Researcher: The target is a lipoprotein SmpA/OmlA domain-containing protein from Massilia: MRTPAVLVLTILFLQGCTQRSVEEQSRAFGNDEFTPKAWAAADRLGRGRMLASFLRQHPVKELSADQVRALLGQSTGYADYDENLAYFVGPSNVESEYGKGYLLIFVTDKKTGRIQQLRLVPSVEE

The starting nanobody is: QVQLQESGGGLVQAGGSLRLSCAASGNIGDINFMGWYRQAPGKERELVAGITSGGYTKYADSVKGRFTISRDNAKNTVYLQMNSLKPEDTAVYYCAVLIIDDSPGSPPLQYWGQGTQVTVSS

Modeller: All structures and effects of sequence changes here come from computational predictions, not measurements.

Researcher: Numbering sequentially along each chain, the first mutant has isoleucine in place of Leu109, a binder CDR3 residue with no steady target contact. Does that damage the interface?

Modeller: No, binding likely holds. Isoleucine makes no lasting contact either. A backbone hydrogen bond appears between binder Gly105 and target Ala42, but the starting design remains our reference.

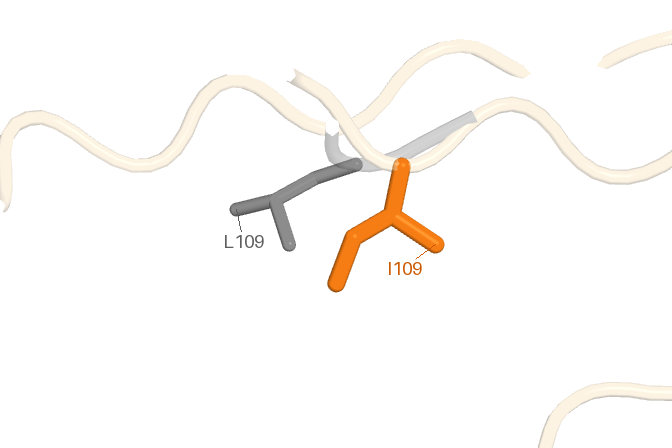
Isoleucine in place of binder Leu109, with the old side chain gray and the new orange; target residues, blue in close-ups, are too distant to appear here. Dashes in these pictures mark polar contacts in a single prediction; the discussion ignores those that don't recur across predictions.

Researcher: Take leucine in place of Asn32, aspartate in place of Thr52, glycine in place of Ser53 and valine in place of Ile100. The first three originals touch target residues between Glu95 and Lys100, while Ile100 rests on target Arg44 and Phe88. Is affinity expected to increase?

Modeller: No, a decrease is expected, and the binder cannot be placed confidently. Losing Asn32's hydrogen bond to the target's Lys100 backbone may contribute, but no change is isolated.

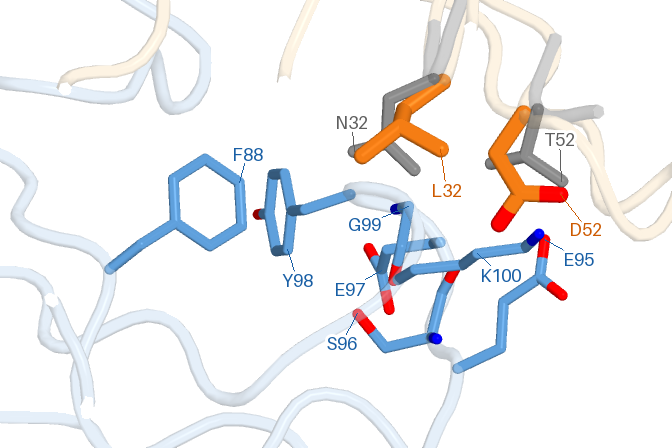
Leucine and aspartate in place of binder Asn32 and Thr52, overlaid on the reference pose near target Phe88 and Glu95 through Lys100.

Researcher: Now try methionine in place of Asn32, which makes that hydrogen bond, and tyrosine in place of Ser53, which grazes target Glu95 and Lys100. Is binding up, down or flat?

Modeller: Down, by prediction, with no reliable pose. Two larger, less polar side chains may fit poorly against this target loop.

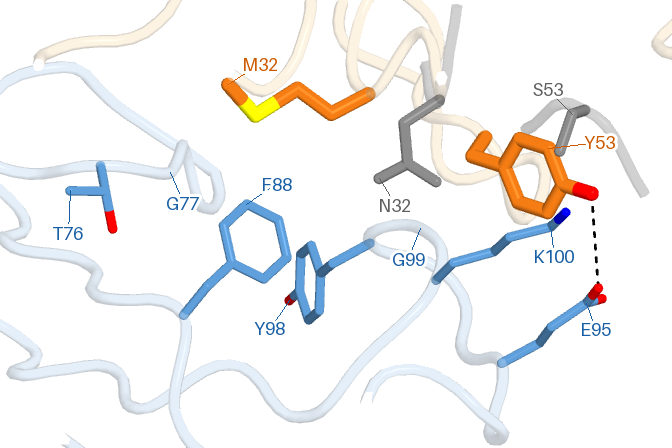
Methionine and tyrosine in place of binder Asn32 and Ser53, near target Phe88, Glu95 and Lys100.

Researcher: In CDR2, Tyr56 lies against target Ser96 and Glu97. Is the binder improved by arginine in place of Tyr56?

Modeller: It appears so in the prediction. Arginine keeps both contacts and adds a hydrogen bond to the target's Glu95 backbone, while binder Phe33 gains contact with target Tyr98. A long, positive hydrogen bond donor plausibly suits this acidic loop. This mutant becomes the reference.

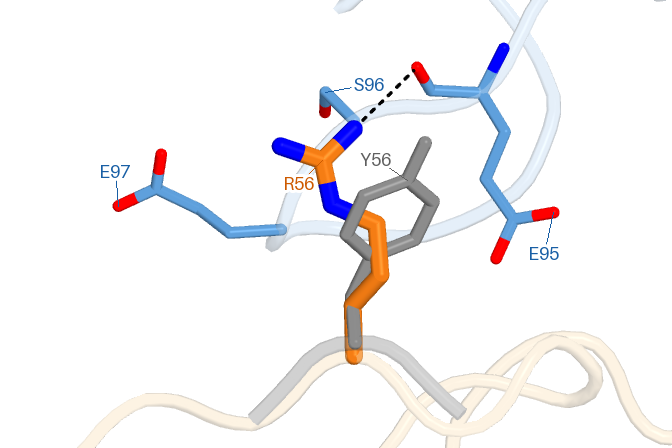
Arginine in place of binder Tyr56, beside target Glu95, Ser96 and Glu97.

Researcher: Consider aspartate in place of Phe33, the CDR1 residue now against target Tyr98, with valine in place of Gly105, which brushes target Asp43. Does this harm the interface?

Modeller: Yes, binding likely suffers. The binder sits differently, with Asp33 just reaching target Tyr78 and Tyr81 and Val105 holding no steady contact. Lost aromatic packing or a less flexible CDR3 could be responsible.

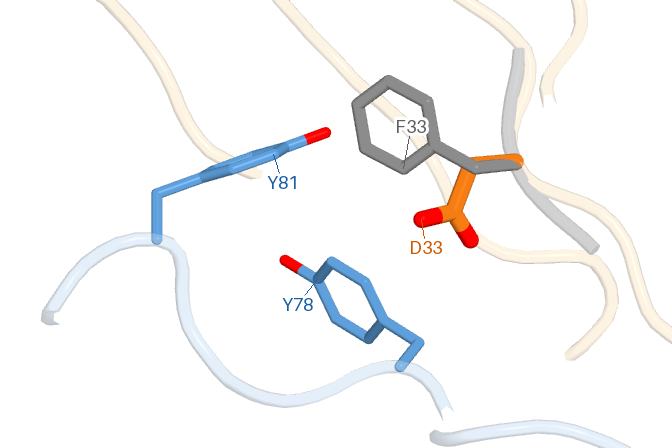
Aspartate in place of binder Phe33, near target Tyr78 and Tyr81, with the old binder overlaid on the new pose.

Researcher: At those same positions, put asparagine in place of Phe33 and tyrosine in place of Gly105. Add histidine in place of Gly54, which skims target Glu95, and leucine in place of Arg56, which bonds to that glutamate's backbone. Should affinity rise?

Modeller: No, a large decrease is expected, and no dependable pose emerges. Leucine cannot supply arginine's charge or side-chain hydrogen bonds, though any of the changes could contribute.

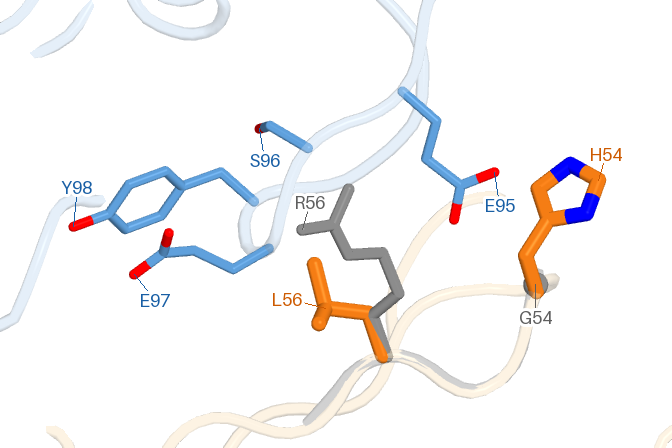
Leucine and histidine in place of binder Arg56 and Gly54, overlaid on the reference pose beside target Glu95 through Tyr98.

Researcher: What about glycine in place of Asn32, which contacts target Gly99 and Lys100, with proline in place of Ser106, which has no steady partner? Up, down or flat?

Modeller: Predicted binding is far down, and the placement is uncertain. Glycine removes a hydrogen-bonding side chain and proline restricts the CDR3 backbone, so either might be costly.

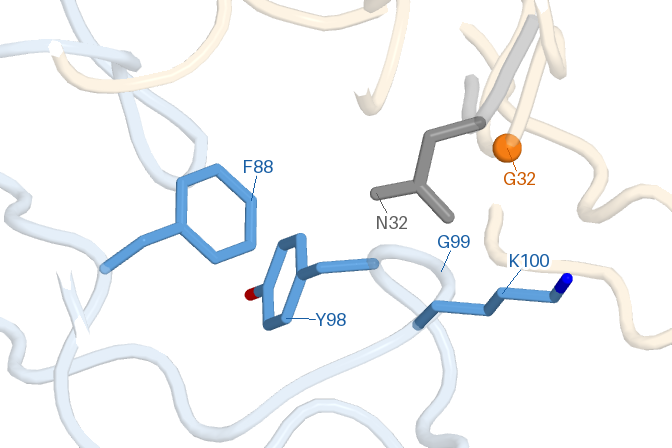
Glycine in place of binder Asn32, near target Phe88, Tyr98, Gly99 and Lys100.

Researcher: Binder Ser53 has no lasting target contact in this reference. Does arginine in place of Ser53 improve the design?

Modeller: It appears not; predicted binding worsens. Arginine only grazes target Glu95, and binder Trp112 gains contact with target Tyr78. These contacts don't explain the loss, but positive charge near the acidic loop seems insufficient by itself.

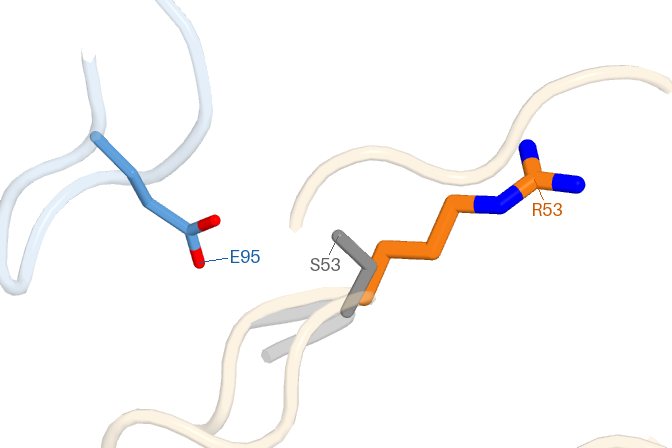
Arginine in place of binder Ser53, near target Glu95.

Researcher: Next come leucine in place of Asn32, asparagine in place of Ser53, valine in place of Lys58 and tyrosine in place of Asp102. Asn32 bonds to target Lys100, Ser53 is free, and Lys58 and Asp102 form salt bridges with target Asp80 and Arg44, respectively. Is higher affinity expected?

Modeller: No, a steep fall is expected, without a trustworthy pose. Removing two salt bridges and a hydrogen bond together is a plausible cause, though their shares can't be separated.

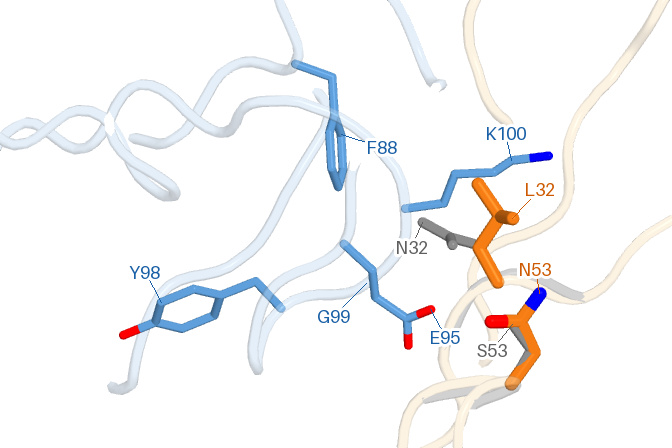
Leucine and asparagine in place of binder Asn32 and Ser53, overlaid on the reference pose near target Glu95, Gly99 and Lys100.

Researcher: Suppose the only change is asparagine in place of Asp102, the CDR3 partner of target Arg44. Would affinity increase?

Modeller: No, it is expected to stay about level. Asparagine hydrogen-bonds to target Arg44, while binder Pro108 meets target Gln74, and binder Gln110 and Trp112 meet target Tyr78. The charge seems dispensable here, perhaps because these contacts compensate. The reference keeps Asp102.

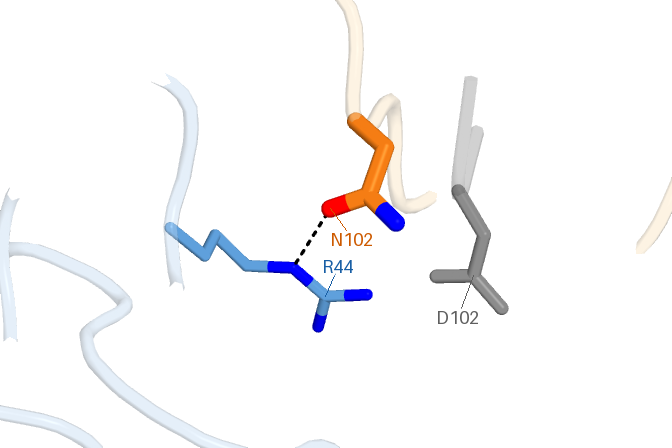
Asparagine in place of binder Asp102, beside target Arg44, with the old binder overlaid on the new pose.

Researcher: Also in CDR3, Ile100 rests against target Arg44 and Phe88. With glutamate in place of Ile100, is binding up, down or flat?

Modeller: Up, the prediction says. Glutamate forms a salt bridge with target Arg44, while binder Asp102 loses its own and binder Pro108 leaves target Thr76. Position 100 may be the better place from which to pair with that arginine. Glu100 joins Arg56 in the reference.

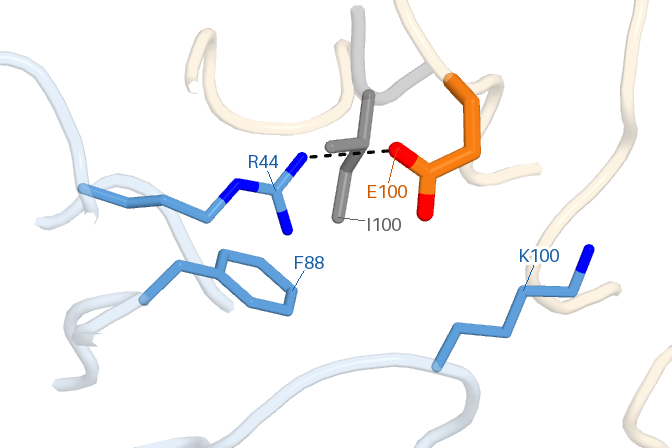
Glutamate in place of binder Ile100, with target Arg44, Phe88 and Lys100.

Researcher: The backbone of binder Ser106 now bonds to target Arg44, and binder Gln110 lightly touches target Tyr78. Do alanine in place of Ser106 and arginine in place of Gln110 improve things?

Modeller: They appear to, as modelled. Alanine keeps the backbone bond. Arg110 lies along target Ser75 through Tyr78 and forms a salt bridge with target Asp82, while binder Pro107 gains contact with target Thr76. Arginine's reach and charge offer a likely explanation, although neither change is seen alone. Both enter the reference.

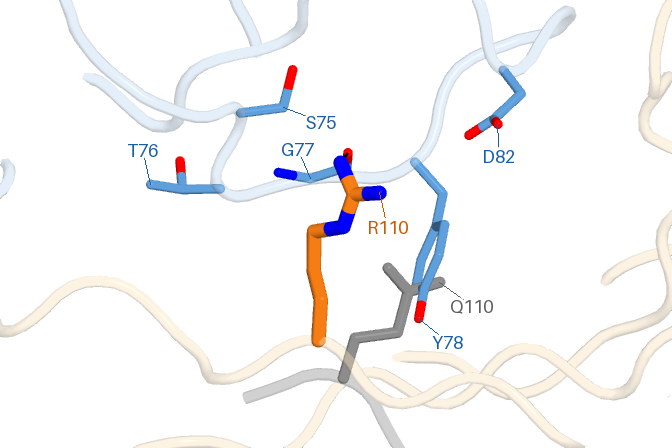
Arginine in place of binder Gln110, with target Ser75 through Tyr78 and Asp82.

Researcher: Now take isoleucine in place of Phe33, aspartate in place of both Thr52 and Gly105, and alanine in place of Gly55. Phe33 touches target Tyr78, Thr52 bonds to target Glu95, Gly55 brushes that glutamate, and Gly105 shares a backbone hydrogen bond with target Arg44. Is the interface damaged?

Modeller: Yes, binding likely suffers badly, and the pose is unresolved. Asp52 might be repelled by target Glu95 and Glu97, but both mutants containing it carry other changes.

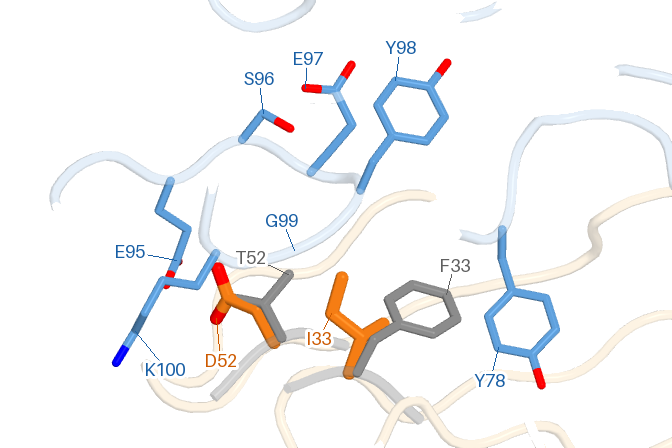
Aspartate and isoleucine in place of binder Thr52 and Phe33, overlaid on the reference pose near target Tyr78 and Glu95 through Lys100.

Researcher: Another mutant has tryptophan in place of Ser53, methionine in place of Leu98, lysine in place of Gly105 and tyrosine in place of Pro107. On the target, the serine grazes Glu95 and Lys100, the leucine meets Tyr78 and Phe88, the glycine bonds to Arg44, and the proline touches Thr76. Should affinity increase?

Modeller: No, a large drop is expected. Trp53 hardly reaches target Glu95, Met98 lies on target Gly77, and Lys105 and Tyr107 find no steady partners. The lost CDR3 contacts probably matter.

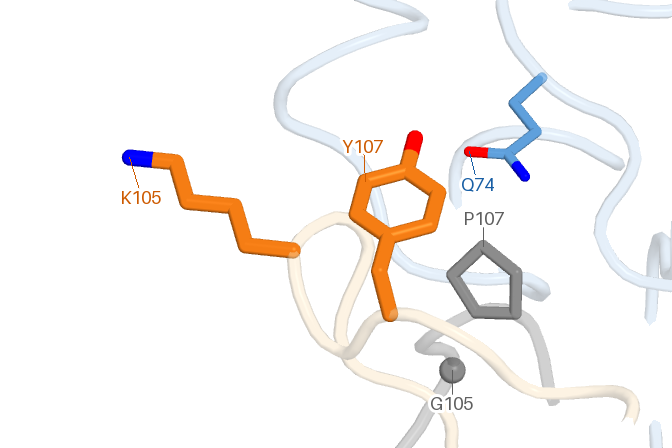
Tyrosine and lysine in place of binder Pro107 and Gly105, near target Gln74, with the old binder overlaid on the new pose.

Researcher: Try leucine in place of Phe33, arginine in place of Lys58, tryptophan in place of Leu98 and isoleucine in place of Leu109. Phe33 and Leu98 touch target Tyr78, Leu98 also meets target Phe88, Lys58 pairs with target Asp80, and Leu109 is free. Up, down or flat?

Modeller: Up, as computed, so all four enter the reference. Leu33 still touches target Tyr78, and Ile109 stays free. Arg58 keeps the salt bridge and adds a hydrogen bond to the target's Glu97 backbone. Trp98 lies against target Gly77 and Tyr78 and bonds to the Thr76 backbone.

The pose also shifts: binder Asn32 moves from target Gly99 and Lys100 to Tyr78, and framework Tyr37 bonds to the target's Asp80 backbone. The added hydrogen bonds may explain the gain, but no single change can be credited.

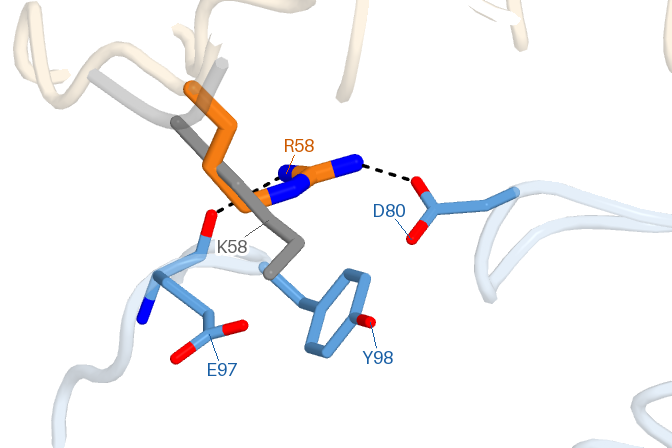
Arginine in place of binder Lys58, with target Asp80, Glu97 and Tyr98.

Researcher: Binder Gly105 now bonds through its backbone to target Arg47. Is the design improved by glutamine in place of Gly105?

Modeller: It appears not; predicted binding worsens sharply. Glutamine bonds to the target's Ala42 backbone instead. Despite gains in CDR2, binder Asn32, Leu47 and Trp98 lose interactions with target Tyr78, Tyr81 and Thr76, respectively. A side chain here may unsettle the wider interface.

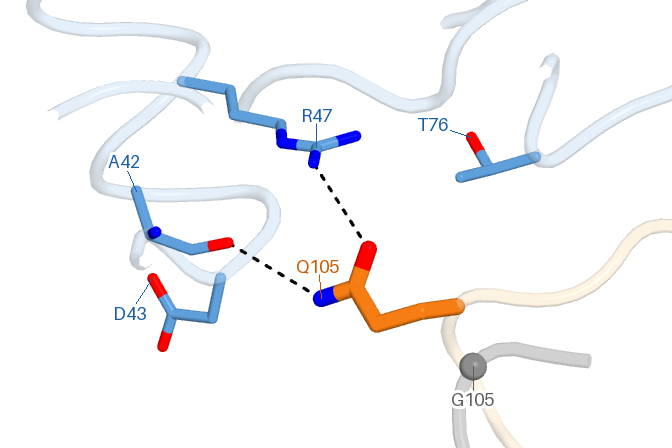
Glutamine in place of binder Gly105, near target Ala42, Asp43, Arg47 and Thr76, with the old binder overlaid on the new pose.

Researcher: And does aspartate in place of Gly105, that same partner of target Arg47, damage the interface?

Modeller: Yes, binding likely suffers greatly. Aspartate makes a backbone bond with target Arg44 and touches target Leu45, but sits against the like charge of target Asp43. The pose shifts, binder Asn32 returns to its earlier partners, and binder Tyr37 loses target Asp80. Repulsion may contribute, but since neutral glutamine also fares badly, the loop probably needs glycine's small size or flexibility.

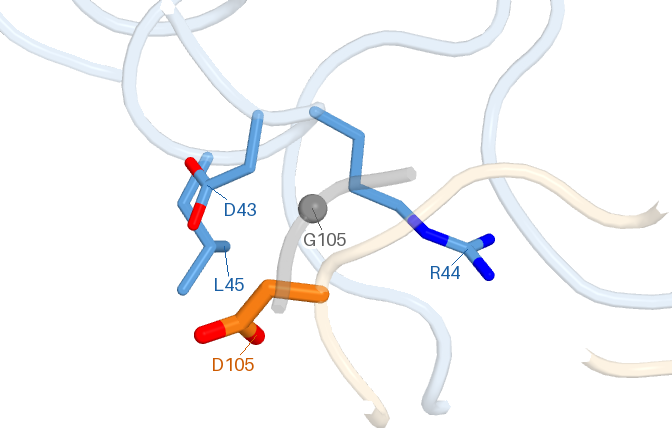
Aspartate in place of binder Gly105, near target Asp43, Arg44 and Leu45, with the old binder overlaid on the new pose.

Researcher: Which design is best overall?

Modeller: The reference carrying Leu33, Arg56, Arg58, Trp98, Glu100, Ala106, Ile109 and Arg110. Its interface is confidently modelled, and its predicted binding is far better than the start's: QVQLQESGGGLVQAGGSLRLSCAASGNIGDINLMGWYRQAPGKERELVAGITSGGRTRYADSVKGRFTISRDNAKNTVYLQMNSLKPEDTAVYYCAVWIEDDSPGAPPIRYWGQGTQVTVSS

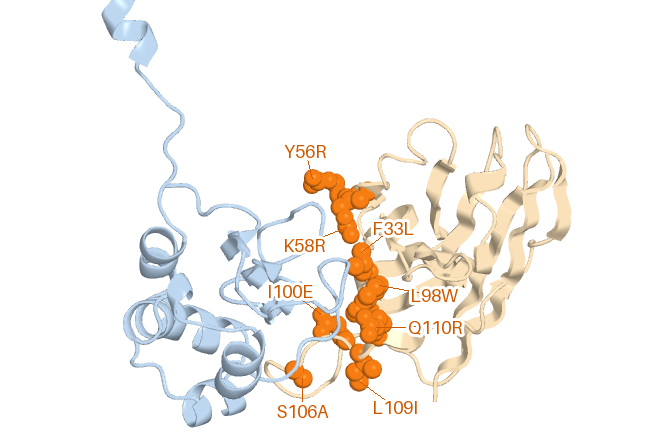
The final complex, with the target pale blue, the binder pale orange and side chains that differ from the start as orange spheres.

Researcher: What does this target want from a binder?

Modeller: The predictions favor well-placed complementary charges: binder Glu100 against target Arg44, binder Arg58 and Arg110 against target Asp80 and Asp82, and framework Glu44 against target Lys110. They also favor arginine at binder position 56, beside the acidic loop around target Ser96. Only Arg56 and Glu100 show gains as single changes.

Around target Thr76 through Tyr78, the favored design combines nonpolar packing with hydrogen bonds to the target's backbone, using binder Asn32, Leu33, Trp98, Pro107 and Pro108. Framework Tyr37 and Leu47 cover target Asp80 and Tyr81, and binder Thr52 rests on target Tyr98 and Gly99.

The clearest predicted warning is against replacing binder Gly105. Arginine at binder position 53 is also disfavored. Replacing Asn32, or putting aspartate at binder position 33 or 52, looks risky too, though that evidence comes only from combined changes.